Side-chain changes in a minibinder against a tetratricopeptide repeat protein

Target, a tetratricopeptide repeat protein from Chloroflexota: MLRRKVSPPTGPQLRTSNGITLSISDRYLERGLHLYQQKKFAEALADLDEAIRNAPIFAELYVTRAAILYELERDDEATEDAEYALRLDPRQWIGHYVLGMIAIRRENFPQAVEYFSQAQRYAPTRPEIFFSRAIAFHQQDEMTLAYYDMDSALQVMKSDDKRRKDATKFVTQVKPAKKKK

Starting binder, 73 residues: MRRRRSRSSSSDVKSLIAEIDDFLRDIIAEDWIEILEKKRKRRADSDDDSDSRSFRRRIRFFAALLRSSRRRR

Modelled complex:
């Protein structure tokens, strides 16, 4: 049985964009998200379990639980939740993105590229997707594709994006082998 | 012909992979902030009661906390 040792939060009901009314589970979600950001993943997971119990068809809850399970290195469970989220809402790009991250961890870099490419279809200007796909290409020794993806990340990043430093270093290190000078 | 490129490539990639893990937390936060802020519909009196105002303040605080967390990286 689930023994989550959590007290239910209280508060008003929250409505989603698809009209689903969230009730006491919104308070579990709120606390779970706070705990997640504090990297208290096991506690966050317990709250997300309760949020999902009360709203079992809300895809965003499943991608959130998948992200928490990923942090806990429970990748089979994270995969199940990400895939279920995608069955509920195929346009939920974060589900594809989590599956790509799991594929990187499993060193299945071709599959990671496929998942990140699917995420890009629904979120075409997210620098995180280009950044992560460049890593997957790099791990396949596809240096030209890695270079262009990371350069694409730089093109869509805001000028003050703190990730520019690592992206710039990456493109410098993976430039085509032909010496320019 | 130093080993720097081989050594740098391996440890640089591990550092970049750890950086992507931080992306996911920020992505989730931004997604929920957007969902929660868009849920707001104007309702007559029920939307202006004490519980609704308290809820909106907590969402704003939550959004501010998540944005602050991202900046520390």
């Amino acid at each position: 049985m689930l023994r989550r040792k959590v007290s239910p939060p209280t508060g008003p009901q929250l409505r989603t964009s698809n009209g689903i009314t969230l009730s006491i589970s919104d308070r579990y979600l709120e606390r779970g998200l706070h705990l997640y950001q504090q990297k208290k993943f096991a506690e966050a997971l317990a709250d997300l379990d309760e949020a999902i119990r009360n709203a079992p068809i809300f895809a965003e809850l499943y991608v959130t639980r998948a992200a928490i399970l990923y942090e806990l290195e429970r990748d089979d469970e994270a995969t199940e939740d990400a895939e279920y989220a995608l069955r509920l809402d195929p346009r939920q790009w974060i589900g594809h993105y989590v599956l790509g991250m799991i594929a990187i961890r499993r060193e299945n870099f071709p599959q990671a590229v496929e998942y990140f490419s699917q995420a890009q279809r629904y979120a075409p200007t997210r620098p995180e997707i280009f950044f992560s796909r460049a890593i997957a290409f790099h791990q396949q020794d596809e240096m030209t594709l890695a270079y262009y993806d990371m350069d694409s990340a730089l093109q869509v990043m805001k000028s003050d994006d703190k990730r520019r430093k690592d992206a710039t270093k990456f493109v410098t290190q993976v430039k085509p082998a032909k010496k320019k000078k | 012909m130093r080993r720097r490129r081989s050594r740098s490539s391996s440890s640089d990639v591990k550092s970049l992979i750890a950086e992507i893990d931080d992306f996911l937390r920020d992505i989730i936060a931004e997604d929920w902030i957007e969902i929660l802020e868009k849920k707001r519909k104007r309702r007559a009196d029920s939307d202006d009661d004490s519980d609704s105002r308290s809820f909106r303040r907590r969402i704003r605080f939550f959004a501010a906390l998540l944005r602050s967390s991202r900046r520390r990286r």

The site ran across the target's helices. The binder's first helix lay along a largely nonpolar surface that included target Leu33, Ile94, Tyr97, Met101, Phe131 and Ile135, bordered by charged residues. Its second helix touched the target near Glu30, His34 and Gln37. All structures and binding effects described here were computed predictions, and none was measured. The starting binder served as the first baseline.

The first variant combined L16M and K39R. Binder Leu16 rested against target Phe131, Ile135, Asp166 and Phe170, while binder Lys39 had no lasting contact. With these changes, binding would probably have been unaffected. Methionine kept the leucine's partners except Ile135, and the arginine formed a salt bridge with target Asp26. A flexible nonpolar chain apparently served as well as leucine.

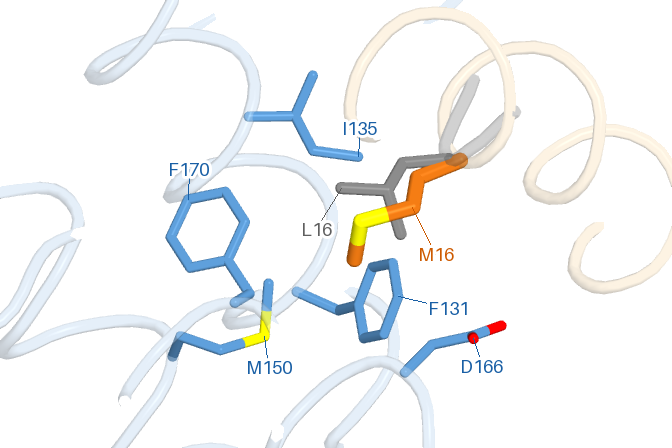
L16M near target Phe131, Ile135, Asp166 and Phe170, with the old side chain gray, the new one orange and target residues blue. The close-ups each come from a single predicted structure, whose polar contacts are dashed; the discussion ignores those that don't recur across predictions.

I17V and R58M altered one residue on each helix. Binder Ile17 touched target Ile104, and binder Arg58 paired with target Glu30 while lying near the like charge of target Arg27. Affinity was estimated to be close to the baseline's. Valine still reached Ile104, and methionine lay against Glu30. Removing the arginine's charge took away both an attraction and a repulsion, which may have cancelled.

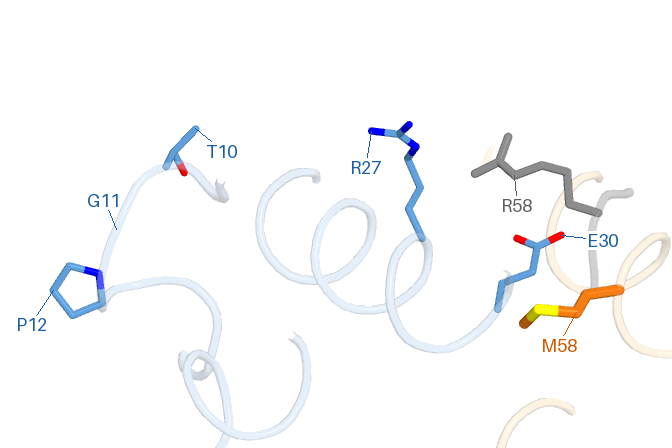
R58M beside target Arg27 and Glu30.

F23Y and I27S changed residues a helical turn apart. Binder Phe23 sat against target Glu128, Phe131 and Arg163, and binder Ile27 against target Trp93, Ile94, Tyr97 and Glu128. The modelled hold on the target was weaker. Tyrosine kept the ring's contacts, added target Pro127 and hydrogen-bonded to target Asp161. Serine hydrogen-bonded to target Arg126 and Glu128 but lost Ile94 and Tyr97. The new polar bonds probably could not repay that lost nonpolar packing, though the tyrosine may have shared the blame.

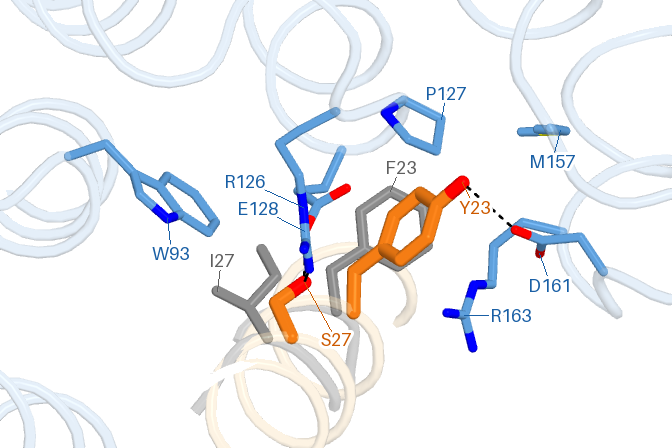
F23Y and I27S among target Trp93, Arg126, Glu128, Asp161 and Arg163.

In the variant with E30D and L36M, the residues replaced were binder Glu30, bridged to target Arg126 but close to target Glu128, and binder Leu36, which had no regular partner. Predicted affinity was conserved. The shorter aspartate kept the salt bridge without crowding the like charge, and methionine only grazed target Leu29. Either acid seemed able to satisfy Arg126.

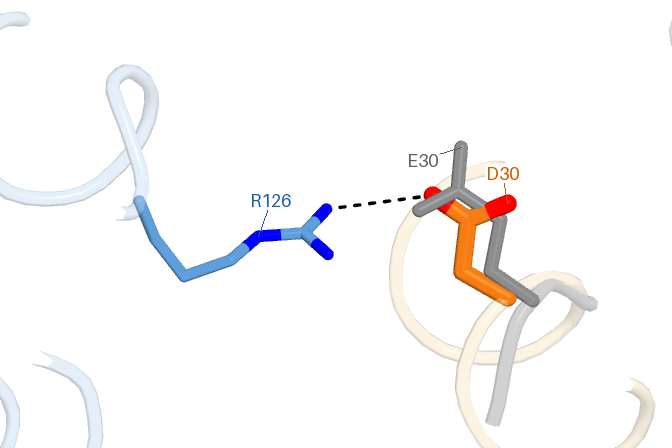
E30D beside target Arg126.

E19A came with D51E. Binder Glu19 lay against target Asp166, acid beside acid, and binder Asp51 had no persistent contact. This sequence was predicted to bind about as tightly as the baseline. Neither new residue engaged the target. Relieving the repulsion brought no evident gain, perhaps because the packing against Asp166 went with it.

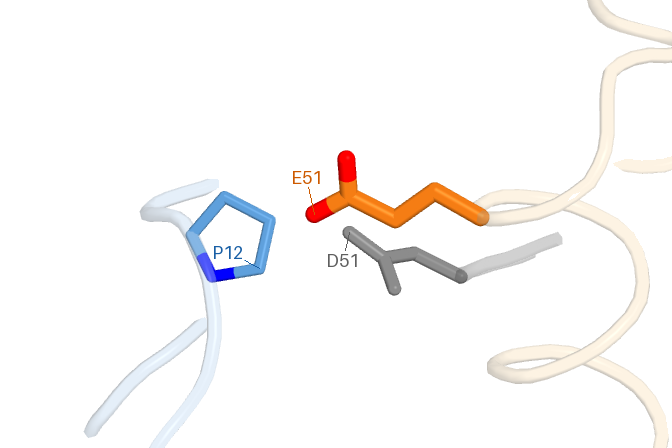
D51E near target Pro12.

I20L and R25S were made together. Binder Ile20 touched target Ser132 and Ile135, while binder Arg25 lay along target Tyr36, Gln37 and Lys39, made a backbone hydrogen bond with Gln37 and paired with target Glu71. The modelled interface was plausibly as stable as before. Leucine additionally reached target Met101 and Phe131. Serine kept Tyr36 and the backbone bond but lost the salt bridge, and binder Asp22 paired with target Lys39. Gains may have offset losses, or the arginine's charge may have counted for little.

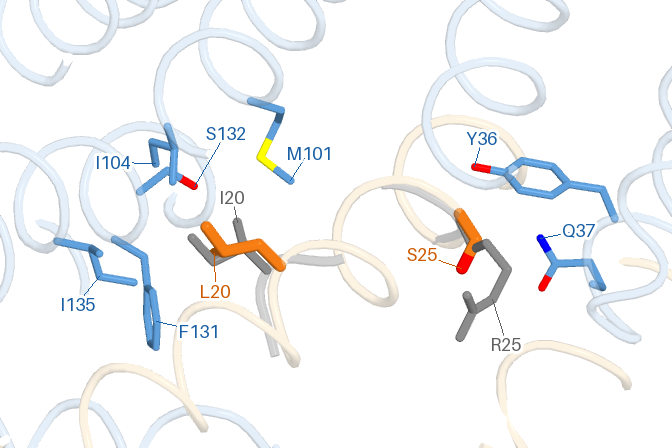
I20L and R25S with target Tyr36, Gln37, Met101, Phe131 and Ile135.

F23L was paired with K39R, replacing the binder ring that sat against target Glu128, Phe131 and Arg163 and the lysine that had no fixed partner. Binding would probably have been severely compromised. No reliable bound arrangement emerged, so the new contacts could not be read. Since K39R had been tolerated alongside L16M, F23L was the likelier cause. Leucine presumably could not supply the broad, flat face that an aromatic ring offered these neighbours.

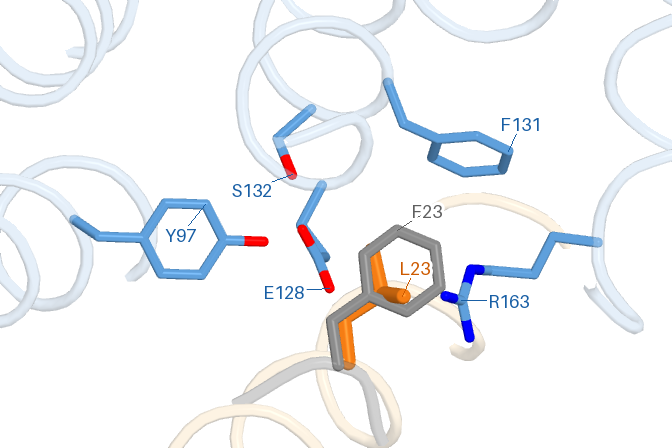
F23L among target Glu128, Phe131 and Arg163.

R5H and S9V lay near the binder's amino terminus, where Arg5 had no sustained contact and Ser9 just brushed target His138. Estimated affinity stayed near that of the baseline. Neither histidine nor valine settled against the target, suggesting that this stretch lay outside the working interface.

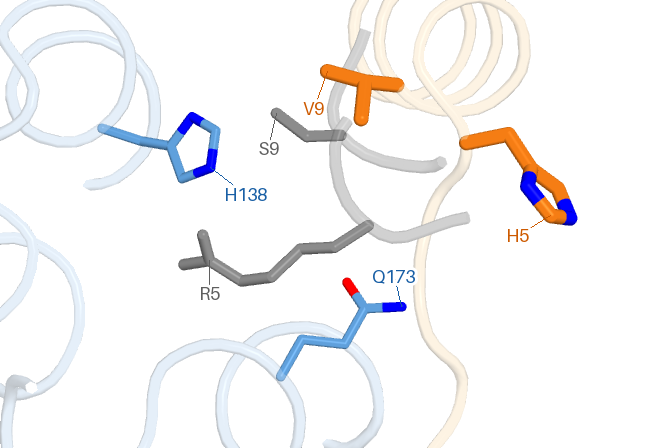
S9V and R5H with target His138 and Gln173.

Another variant joined I27A and W32R. Binder Ile27 packed against target Trp93, Ile94, Tyr97 and Glu128. Binder Trp32 covered target Leu29, Leu33, Glu60 and Leu61 and hydrogen-bonded to target Thr64. The predicted hold was far weaker. The binder shifted, and alanine retained only Glu128. Arginine lay against Leu33 and Glu60 and hydrogen-bonded to target Gln92, but made no salt bridge. Either change could have been costly, although this echoed the I27S variant, in which position 27 also lost Ile94 and Tyr97.

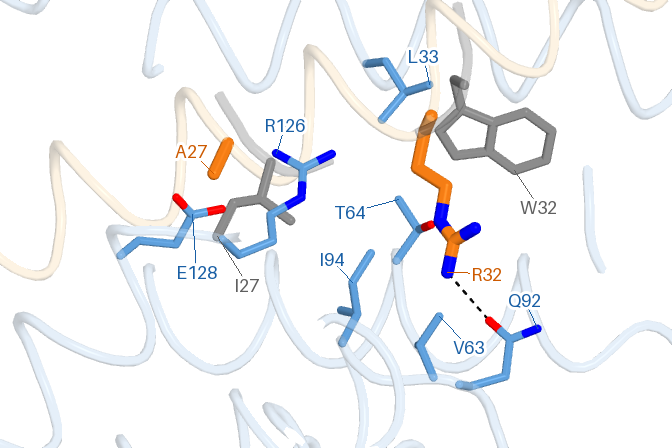
W32R and I27A with target Leu33, Gln92, Ile94 and Glu128.

D12E accompanied D51L. Binder Asp12 formed a salt bridge with target Lys169 and a hydrogen bond with target Gln173, while binder Asp51 had no steady partner. Computed affinity was essentially preserved. Glutamate kept both polar links, and leucine merely skimmed target Leu14 and Arg15. The long, flexible lysine probably accommodated either length of acid.

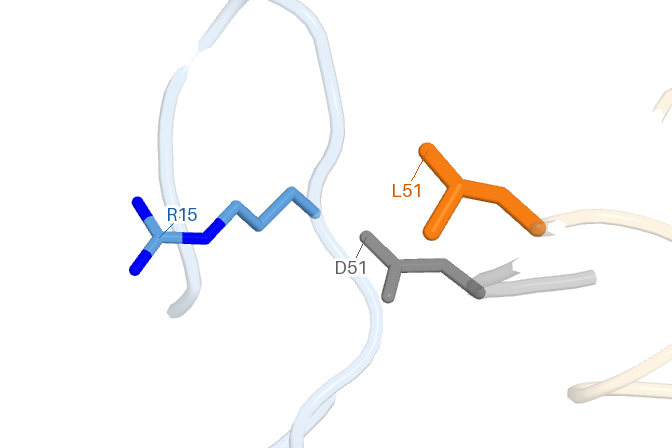
D51L near target Arg15, with the old binder laid onto the new pose.

E19S and R43T replaced the binder glutamate next to target Asp166 and a binder arginine without regular contacts. The sequence was expected to bind with unchanged tightness. Serine lightly touched target Phe131, and threonine found no partner. As with alanine, removing the acid at position 19 seemed to matter little.

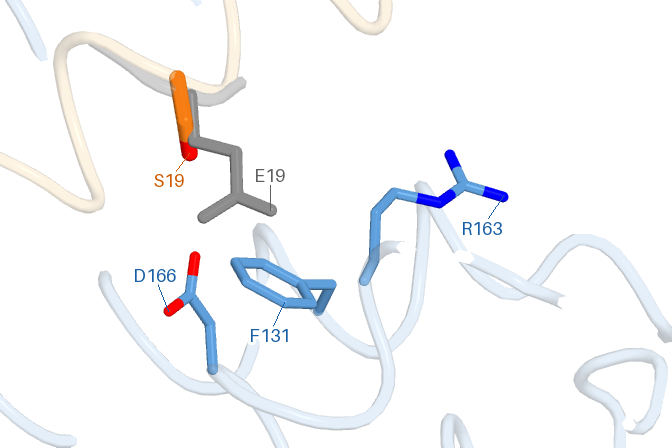
E19S near target Phe131, Arg163 and Asp166.

F55I and F62M removed aromatic rings from the second helix. Binder Phe55 had only a glancing contact with target Leu14, and binder Phe62 rested on target Leu33 and His34. The predicted interface was about as stable as before. Isoleucine made no lasting contact, methionine kept Leu33 alone, and binder Arg58 gained a salt bridge to target Asp26. Neither ring appeared essential in this pose.

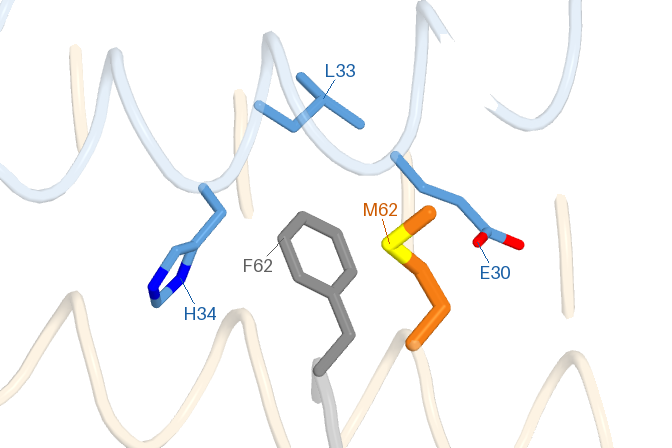
F62M beside target Glu30, Leu33 and His34.

F62R came with S69M, changing the same binder ring on target Leu33 and His34 and a binder serine at the fringe of target Gln37. Binding would likely have stayed much the same. Arginine had no steady contact, and methionine touched Gln37 as faintly as serine had. Losing the ring's packing altogether without a clear penalty suggested that the first helix did most of the work.

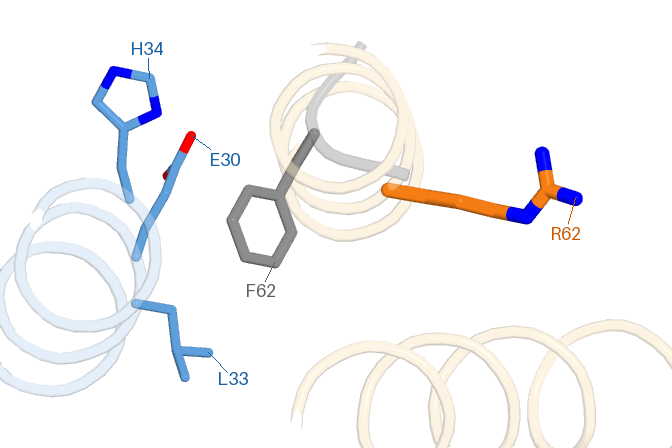
F62R with target Glu30, Leu33 and His34.

R25K and F61L altered the binder arginine that lay along target Tyr36, Gln37 and Lys39 and paired with target Glu71, and a binder phenylalanine with no consistent contact. Affinity was estimated to be similar to the baseline's. Lysine kept the packing and the backbone bond with Gln37 but not the salt bridge, and leucine stayed unengaged. Together with the serine result, this implied that the Glu71 pairing was dispensable.

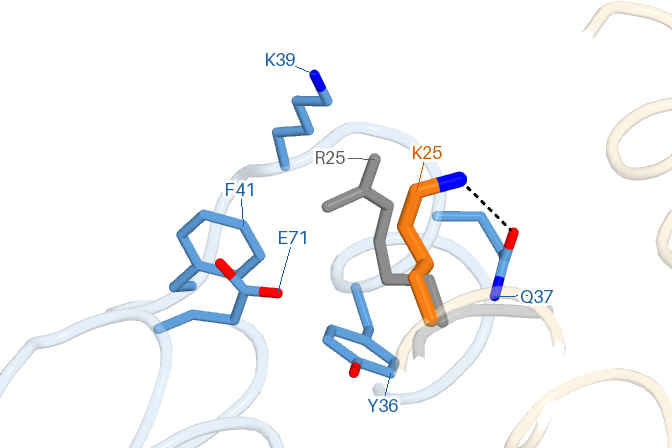
R25K among target Tyr36, Gln37, Lys39 and Glu71.

D12E was next combined with R58Y. Binder Asp12 linked to target Lys169 and Gln173, and binder Arg58 sat between target Glu30 and Arg27. The modelled hold was effectively unchanged. This time glutamate kept only the Gln173 bond, while tyrosine rested on Glu30. Both original salt bridges were gone at no clear cost, possibly because water competes well for charges at an interface's edge.

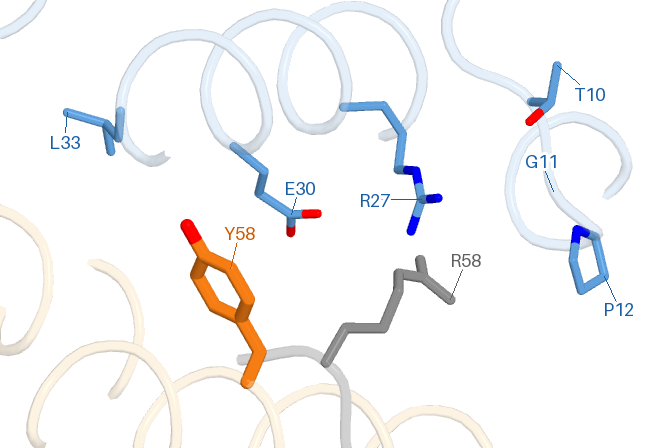
R58Y near target Arg27, Glu30 and Leu33.

S15R and D31Q both altered charges on the first helix. Binder Ser15 had no stable contact, and binder Asp31 lay against target Ile94. Together they gave an improved predicted affinity, and this variant became the baseline. The binder shifted, and the arginine formed a salt bridge with target Asp166, despite the nearby target Lys169. Glutamine kept Ile94, lay against target Glu60, and hydrogen-bonded to that residue's backbone and to target Thr64. A neutral amide plausibly suited a spot between a nonpolar side chain and an acid better than aspartate had, but the two changes were not tested apart.

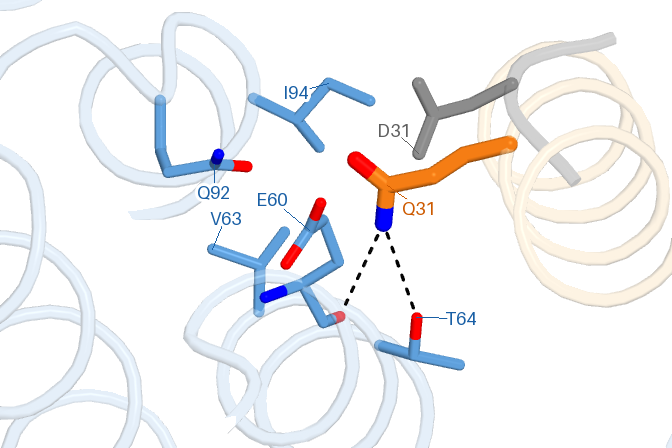
D31Q among target Glu60, Thr64 and Ile94.

L36K and F55L were made on that new baseline, in which binder Leu36 had come to rest on target Leu29, Glu30 and Leu33, and binder Phe55 on target Glu30. The sequence was predicted to bind more loosely. Lysine made only fleeting contact with Glu30, and Leu55 had no steady partner. Earlier changes at both positions had been harmless, but the shift had brought them into the interface, so their packing was probably now worth keeping. Their separate shares were unknown.

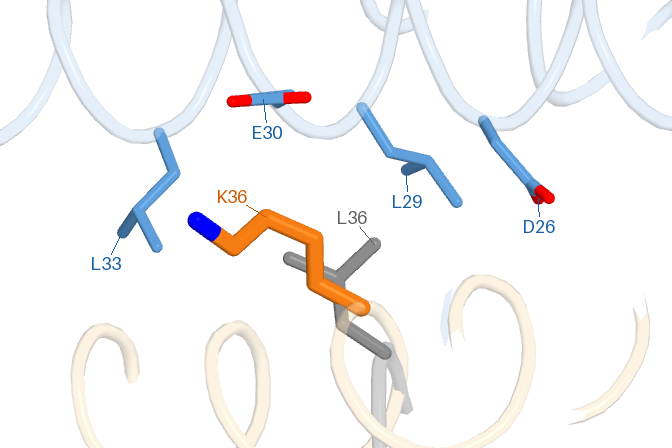
L36K near target Asp26, Leu29, Glu30 and Leu33.

A29L and W32R were made on the same baseline. Binder Ala29 skimmed target Leu33, Tyr36 and Gln37. Binder Trp32 lay against target Leu29, Gly32, Leu33, Tyr36, Thr64 and Ile68 and hydrogen-bonded to the Leu29 backbone. The modelled interface was plausibly more stable, and both changes were kept. The binder shifted again, and the leucine packed against Gln37. Arginine formed salt bridges with target Asp26, Glu30 and Glu60 while lying along target Leu29 and Leu33. Binder Gln31 traded its earlier hydrogen bonds for one to target Gln92.

An arginine could suit this patch by laying its stem on the leucines and its charge among the acids. It had made no such salt bridges alongside I27A, so its value probably depended on the pose and surrounding sequence, and A29L may also have contributed.

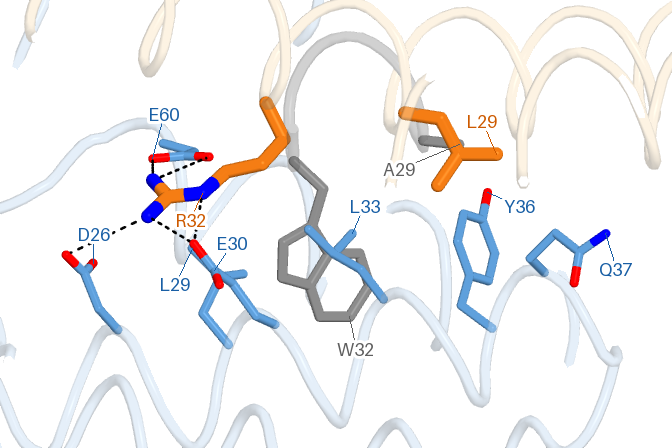
W32R and A29L with target Asp26, Leu29, Glu30, Leu33, Gln37 and Glu60.

That variant was the best overall. It carried S15R, A29L, D31Q and W32R, had a confidently modelled interface, and was predicted to bind far better than the starting design.

Final binder: MRRRRSRSSSSDVKRLIAEIDDFLRDIILEQRIEILEKKRKRRADSDDDSDSRSFRRRIRFFAALLRSSRRRR

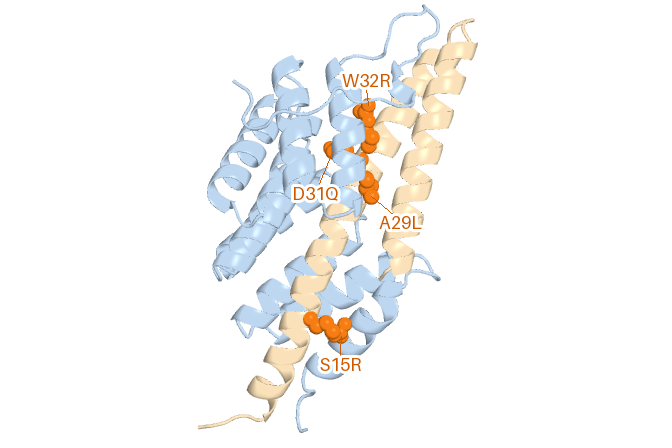
The final complex, with the target pale blue, the binder pale orange and side chains that differ from the start as orange spheres.

The predictions favored a first helix with a continuous nonpolar face, formed by binder positions 16, 17, 20, 23, 24, 27 and 28. The strongest indications were for an aromatic ring at 23, against target Phe131 and Arg163, and a bulky nonpolar residue at 27, against target Ile94 and Tyr97. Positions 16, 17 and 20 accepted similar nonpolar replacements, while Leu24 and Ile28 were never varied.

Around that core, the predictions favored binder Arg15 facing target Asp166, a neutral amide at 31 near target Glu60 and Ile94, leucine at 29 against target Gln37, and arginine at 32 reaching target Asp26, Glu30 and Glu60. Each was supported only as part of a pair. Binder positions 12, 19, 25, 58 and 62 were permissive in the starting pose, and exchanging their contacts brought no clear predicted gain.

The changes to avoid appeared to be leucine at 23, small or polar residues at 27, and loss of packing at 36 and 55 once those positions met the target. A position that seemed free in one pose was not necessarily free in the next.